Scientist: The target is the medium/long-chain acyl-CoA thioesterase YigI, from bacteria, and the binder is an 82-residue miniprotein.
Target sequence: MTDALAFDNSPYMRFLGLTLEKSAKGYVEIRLPFRDEFLRHDGSDWLHGGVVSALVDIAGDYAVVTEVGTGVPTIDMRVDYLRPARRGDLLAVARTVRVGRTVSVADVEVRDAQGTVVAVGRAVYASPRAGPSKRA
Starting binder sequence: SSYYEKSIKYFEKKGDKELAEKLKELRKLAKKNGTEDLAPLIPEDGKVYLTTKYYKKIKDPDMRKLYREIANLFARRYLGIN

Backbone model:
Amino acid sequence: MTDALAFDNSPYMRFLGLTLEKSAKGYVEIRLPFRDEFLRHDGSDWLHGGVVSALVDIAGDYAVVTEVGTGVPTIDMRVDYLRPARRGDLLAVARTVRVGRTVSVADVEVRDAQGTVVAVGRAVYASPRAGPSKRA
Amino acid sequence: SSYYEKSIKYFEKKGDKELAEKLKELRKLAKKNGTEDLAPLIPEDGKVYLTTKYYKKIKDPDMRKLYREIANLFARRYLGIN
Repeated sequence: MTDALAFDNSPYMRFLGLTLEKSAKGYVEIRLPFRDEFLRHDGSDWLHGGVVSALVDIAGDYAVVTEVGTGVPTIDMRVDYLRPARRGDLLAVARTVRVGRTVSVADVEVRDAQGTVVAVGRAVYASPRAGPSKRA
Repeated sequence: SSYYEKSIKYFEKKGDKELAEKLKELRKLAKKNGTEDLAPLIPEDGKVYLTTKYYKKIKDPDMRKLYREIANLFARRYLGIN
């Protein structure tokens, strides 16, 4: 049974130190607290693009999870890196676009500490049909 | 007004007496501990959101237990998570 406060049952999410800032059905805001390990290289002013794409994947996934009730594997995703991600906390804002019988889609924005959108993404997940009670 | 007050009213209006009463109990513990600003639910723009960002700051074991019960109940009833 999922513990709603754990939010980090995945070892990778615990490693990232993610926090769930807000969650409602089909909507999540997930914060990545800054750490030096996320920098592109030692002494950089900028975060690694891999961390940004990880946020897109995780936040889109969790937006779908709030609809379907279980973890879902990623089919594919696209990330458009719009601006350099300056060192500091990142906030991923994700919304479901479609929750289908077998496939679901989410849109994600990643914002820096100043609120600037540094990346956008769309992710597609395998969301097998749940029983009728899970839709409720 | 506090997140507790608004969330309690929200669930009273929805007819979810169990969540409303549990939130009242948690609020009493929060006041006793000086942590009324660390609510598990955020009432905003006619919606209620679950947050996990404050849980690590809750030290009182009784408060942690009830805090977790409320978060899990909300997630189960309103977020489709079992």

Colleague: Every structure and outcome we discuss is a model's prediction; none has been tested in the lab.

Scientist: The first design carries V48→P, on the binder's second strand. How does it fare against the starting sequence?

Colleague: It is predicted to fare worse, so the start remains the parent sequence. V48 only grazes the target's S23 and A24. With P48 the model no longer settles on a placement for the binder, and such slight contacts don't explain why.

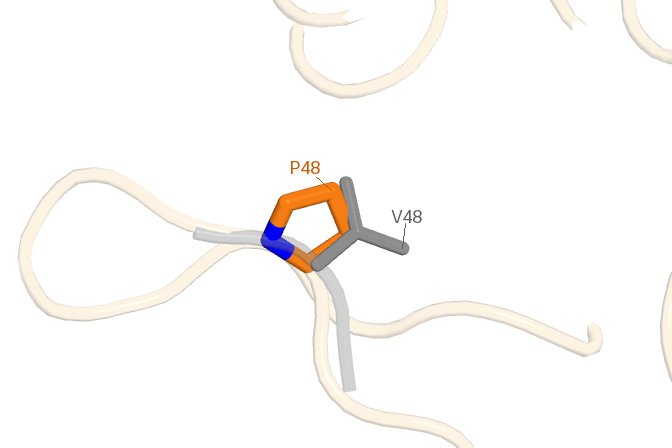
Close-up of V48→P, old side chain in gray and new one in orange; target residues would be blue, but none is close enough to be drawn. Dashes in these pictures mark polar contacts in a single prediction; the discussion ignores those that don't recur across predictions.

Scientist: Next, V48→P again, now with K53→Y in the loop after that strand. What happens to binding?

Colleague: It probably deteriorates badly, and the parent sequence stays. K53 packs on the target's E21 and forms a salt bridge with it; in the double mutant no placement is reliable. V48→P alone is predicted to do less harm, so K53→Y seems to add to the damage. A likely reason is that tyrosine has no positive charge to offer E21.

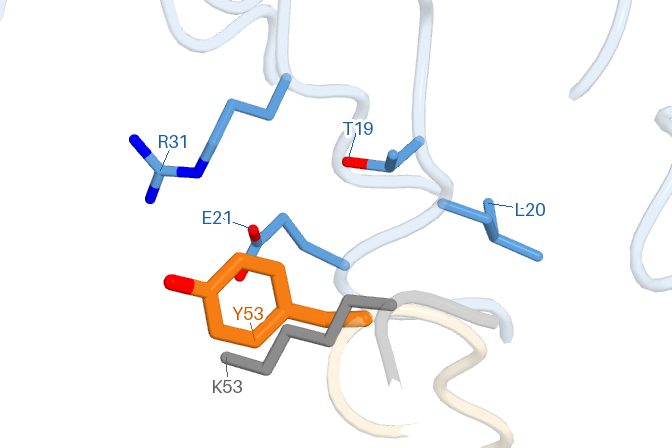
Close-up of K53→Y, with the target's T19, L20, E21 and R31.

Scientist: Take three mutations together: L50→W on strand 2, A75→L on helix 3 and N82→Q at the C-terminal end. Do they reduce binding?

Colleague: Yes, the prediction is weaker binding, and the parent sequence is kept. L50 has a backbone-to-backbone hydrogen bond with the target's S23, which W50 keeps while also packing on L5. L75 now packs on A4, where A75 made only light contact. Q82 still brushes G69 but leaves M1 and T2. Elsewhere, the binder's N72 loses its side-chain hydrogen bond to the backbone of A4. Added bulk may have cost that polar contact, though the trio can't say which mutation is responsible.

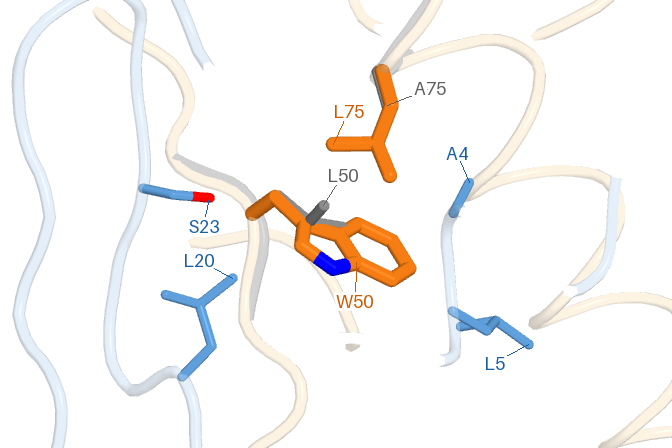
Close-up of L50→W and A75→L, with the target's A4, L5, L20 and S23.

Scientist: True or false: G80→N, in the C-terminal loop, would cost the binder some of its binding.

Colleague: False; binding is predicted to hold about level, so the mutation is not carried forward. G80 lightly touches the target's T66, V68 and G69. N80 uses its side chain to hydrogen-bond to the backbone of E67. One new polar contact at this edge apparently adds little overall.

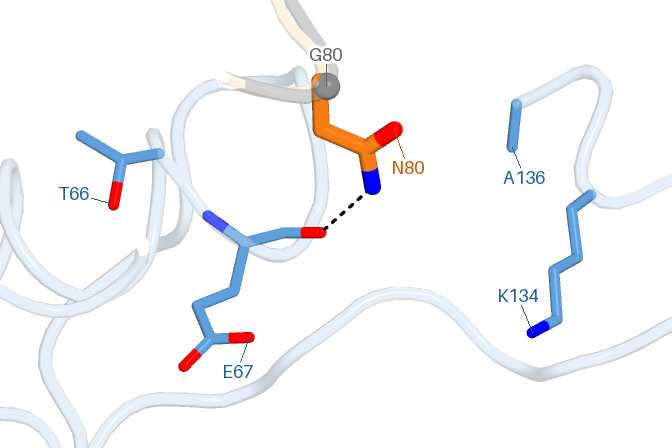
Close-up of G80→N, with the target's T66, E67, K134 and A136.

Scientist: Now E44→N on the first strand, together with Y78→A on helix 3. Does the pair improve affinity?

Colleague: No, predicted affinity drops sharply, and the parent sequence stands. E44 forms a salt bridge with the target's K22, while Y78 lightly touches K25. The model finds no dependable placement for the double mutant. Asparagine is uncharged, so losing the attraction to K22 is a plausible cause, but the two mutations are not separated.

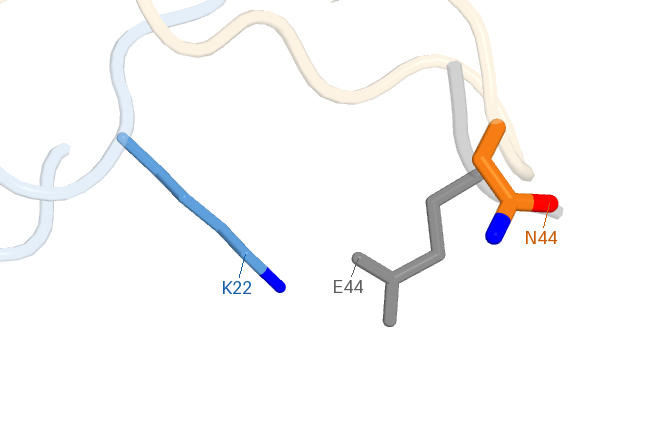
Close-up of E44→N, with the variant laid onto the parent's pose and the target's K22 shown.

Scientist: How does L50→W fare by itself?

Colleague: Worse than the parent sequence, by prediction, so L50 stays. W50 again keeps the backbone hydrogen bond to the target's S23 and gains packing on L5, but its neighbor Y49 no longer packs on S23. The large tryptophan may be crowding the strand. Since this mutation is unfavorable alone, it could account for much of the earlier trio's loss.

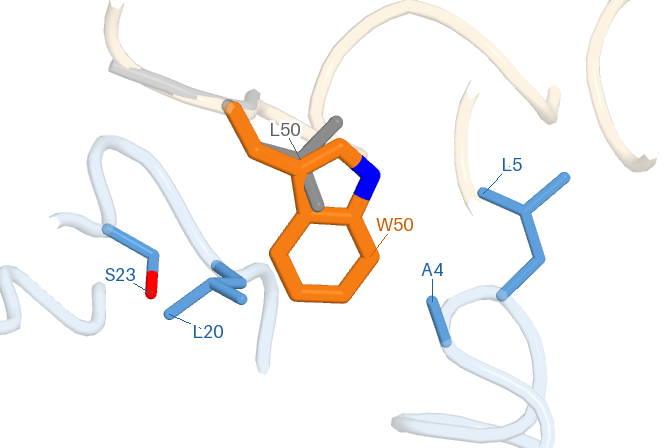
Close-up of L50→W alone, with the target's A4, L5, L20 and S23.

Scientist: Two arginines on helix 3 change next: R68→L and R76→F. What happens to binding?

Colleague: It probably stays level, and neither mutation is carried forward. R68 forms a salt bridge with the target's D3 and packs on L5; L68 packs on M1 instead. Position 76 has no steady contact before or after. Around them, L50 gains packing on L5 while T52, Y55 and Y67 lose theirs. Greasy contact at M1 may roughly offset the lost charge pairing.

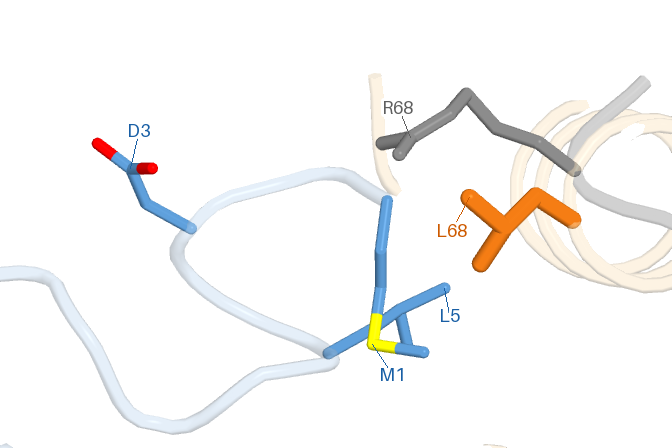
Close-up of R68→L, with the target's M1, D3 and L5.

Scientist: V48→P returns, this time with T51→I on the same strand. Does this design reduce binding?

Colleague: No, it is predicted to increase it, so P48 and I51 both enter the parent sequence. T51 hydrogen-bonds through its side chain to the backbone of the target's L20 and E21; I51 packs on K22 instead. The whole pose shifts. K47 now hydrogen-bonds to the backbone of K25, and T52 trades its contacts with L20 for hydrogen bonds to E21, while Y49 loses S23. P48 touches S23 and A24 as lightly as V48 did. Because V48→P alone is predicted to hurt, the gain appears to depend on I51, perhaps through its greasy contact with the long side chain of K22.

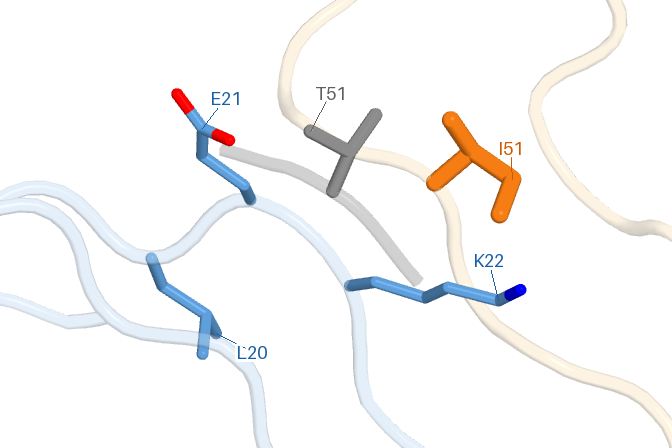
Close-up of T51→I, with the target's L20, E21 and K22.

Scientist: On that new parent, Y55→E, in the loop before helix 3. True or false: it would cost the binder some binding.

Colleague: False; the model predicts a gain, and E55 joins the parent sequence. Y55 packs on the target's D3 and L5, whereas E55 packs on L5 alone. The contacts don't explain the improvement: glutamate reaches less of the target and brings a negative charge near acidic D3.

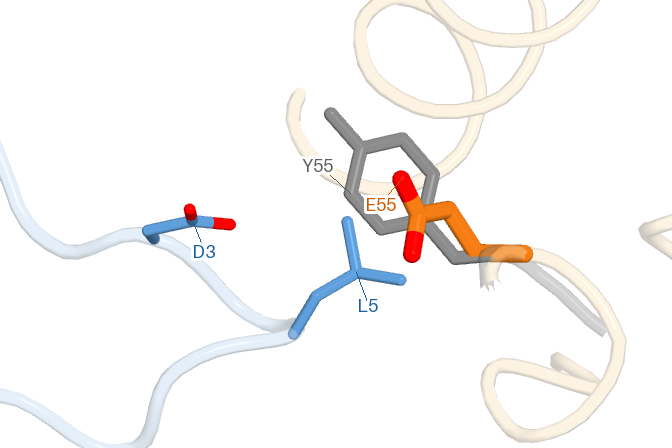
Close-up of Y55→E, with the target's D3 and L5.

Scientist: Does K53→Y combined with E55→Y, which restores the original tyrosine, improve affinity?

Colleague: No, affinity is predicted to fall, so K53 and E55 remain. Y53 keeps both the backbone hydrogen bond to the target's E21 and the packing on it. Y55 only skims D3, where E55 packed on L5. Losing that grip on L5 may matter, as may losing the lysine's positive charge beside E21; the pair leaves this open.

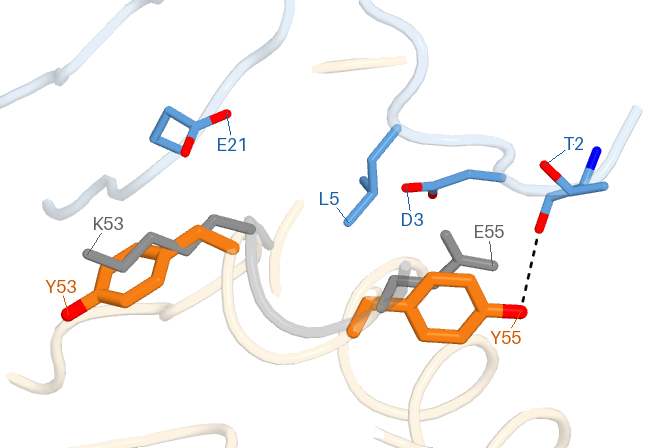
Close-up of K53→Y and E55→Y, with the target's T2, D3, L5 and E21.

Scientist: K6→E reverses a charge on the first helix. How does that compare with the parent sequence?

Colleague: The two are predicted to be about equal, and K6 stays. Neither side chain has a steady contact with the target, which fits the lack of change.

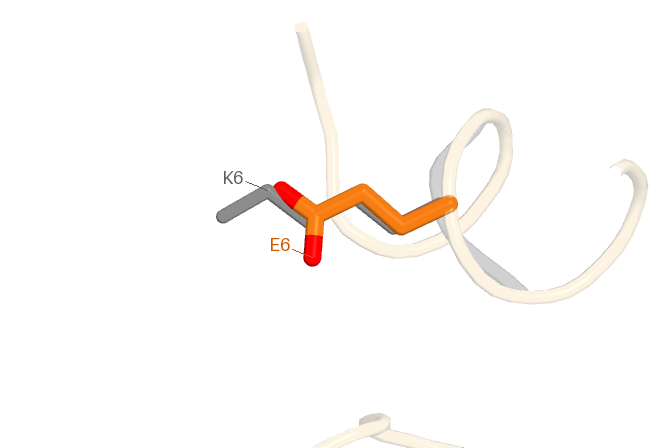
Close-up of K6→E; no target residue is close enough to be drawn.

Scientist: What happens when L50→Q on strand 2 is joined by L79→V near the end of helix 3?

Colleague: Binding probably deteriorates severely, so both leucines stay. L50 holds its backbone hydrogen bond to the target's S23, and L79 packs on S23, A24, K25 and T66. The double mutant has no trustworthy placement. Valine is smaller than leucine and may fill that second site less well, but the share due to each mutation is unknown.

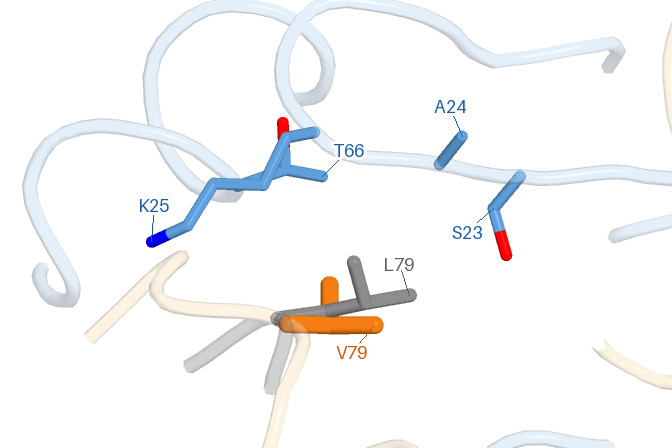
Close-up of L79→V, with the variant laid onto the parent's pose and the target's S23, A24, K25 and T66 shown.

Scientist: Three more together: I51→R, K53→R and N72→T. Do they reduce binding?

Colleague: Yes, by a wide margin in the prediction, and none is kept. In the parent sequence I51 packs on the target's K22, K53 packs on E21 and shares a backbone hydrogen bond with it, and N72 hydrogen-bonds to the backbone of A4. The model loses its confident placement. R51 would put a positive charge beside K22, a likely source of repulsion, though the three mutations can't be told apart.

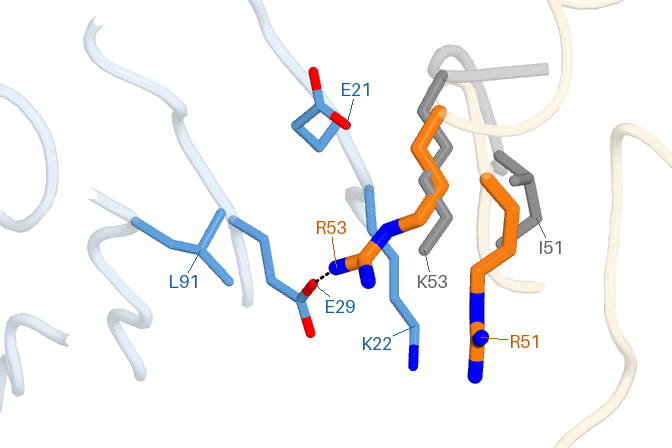
Close-up of I51→R and K53→R, with the target's E21, K22, E29 and L91.

Scientist: True or false: P48→A would cost the binder some of its binding.

Colleague: False; binding is predicted to be retained, about level with the parent sequence, which keeps P48. Alanine makes the same light contact with the target's S23 and A24. With I51 in place, proline seems to hold no particular advantage over alanine here.

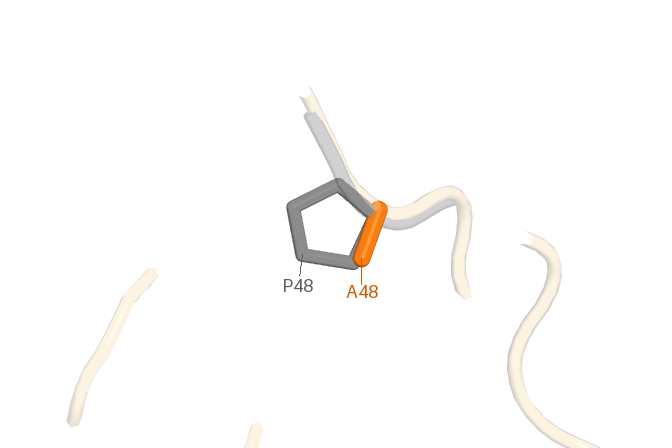
Close-up of P48→A; no target residue is close enough to be drawn.

Scientist: Next come L38→I in a loop, E55→Y again, and N72→H on helix 3. Does this set improve affinity?

Colleague: Yes, predicted affinity improves, and all three enter the parent sequence. Position 38 has no steady contact either way. Y55 packs on the target's A4 and L5 and hydrogen-bonds through its side chain to the backbone of D3. H72 gives up N72's hydrogen bond to A4 but packs on L5 and F7. Nearby, R64 gains a salt bridge with D3 and A71 packs on L5, while K53 comes close to the like-charged R31. Two aromatic rings against a greasy loop is a reasonable explanation, but the gain belongs to the set.

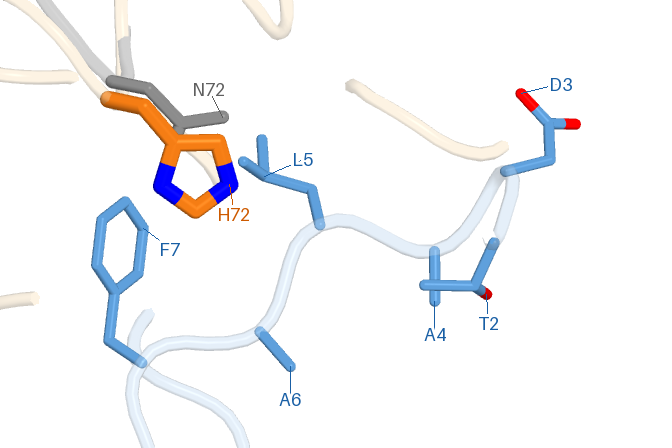
Close-up of N72→H, with the target's T2, D3, A4, L5, A6 and F7.

Scientist: From there, E25→K on helix 2, I51→S on strand 2 and K56→S in the loop. How does that design fare?

Colleague: Far worse, the model predicts, so all three are left out. E25 and K56 have no steady contact with the target, whereas I51 packs on K22. No reliable placement survives. Small, polar serine can't replace isoleucine's greasy surface, which makes I51→S the natural suspect, though not a proven one.

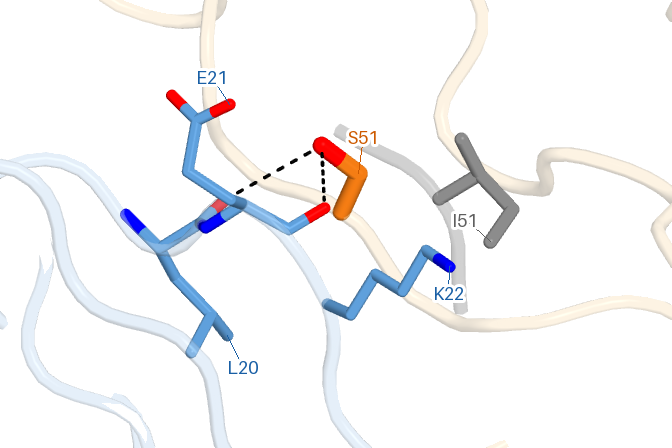
Close-up of I51→S, with the target's L20, E21 and K22.

Scientist: Which sequence is the overall best, then?

Colleague: The parent sequence from just before that last design. It differs from the start by L38→I, V48→P, T51→I and N72→H, with Y55 back to its original tyrosine, and is predicted to bind far better than the start.
Final binder sequence: SSYYEKSIKYFEKKGDKELAEKLKELRKLAKKNGTEDIAPLIPEDGKPYLITKYYKKIKDPDMRKLYREIAHLFARRYLGIN

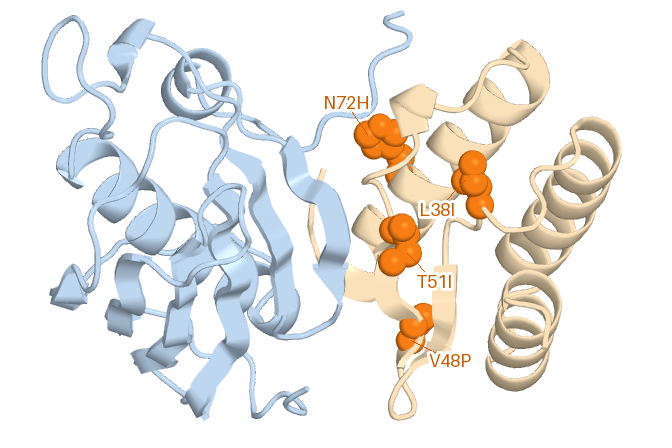
The whole final complex, target in pale blue and binder in pale orange, with the side chains that differ from the start as orange spheres.

Scientist: So what does this target want from a binder?

Colleague: The predictions favor two linked contact areas. The first is a strand laid along the target's L20 to K25. There, position 50 favors leucine: tryptophan is predicted to hurt even alone, and glutamine fails in a pair. Position 51 favors a greasy side chain against K22; arginine and serine appear only in combinations that fail badly. Position 53 favors lysine near E21, since both designs with tyrosine there do worse, though each carries a second mutation.

The second area is the target's loop around D3, L5 and F7, which meets helix 3 and the loop before it. It favors greasy or aromatic surface, as from Y55, A71, H72 and A75, plus a positive charge for D3, now supplied by R64. Position 55 depends on its surroundings: glutamate helps in one background, tyrosine in a later set. L79 bridges toward S23, A24, K25 and T66, and is best left as leucine, with the doubt that valine was only tried alongside another change.

Avoid putting positive charge beside K22, and be wary of removing E44's negative charge, although that loss came together with Y78→A. Positions 6 and 48 look tolerant in the later backgrounds, so they are poor places to look for large gains.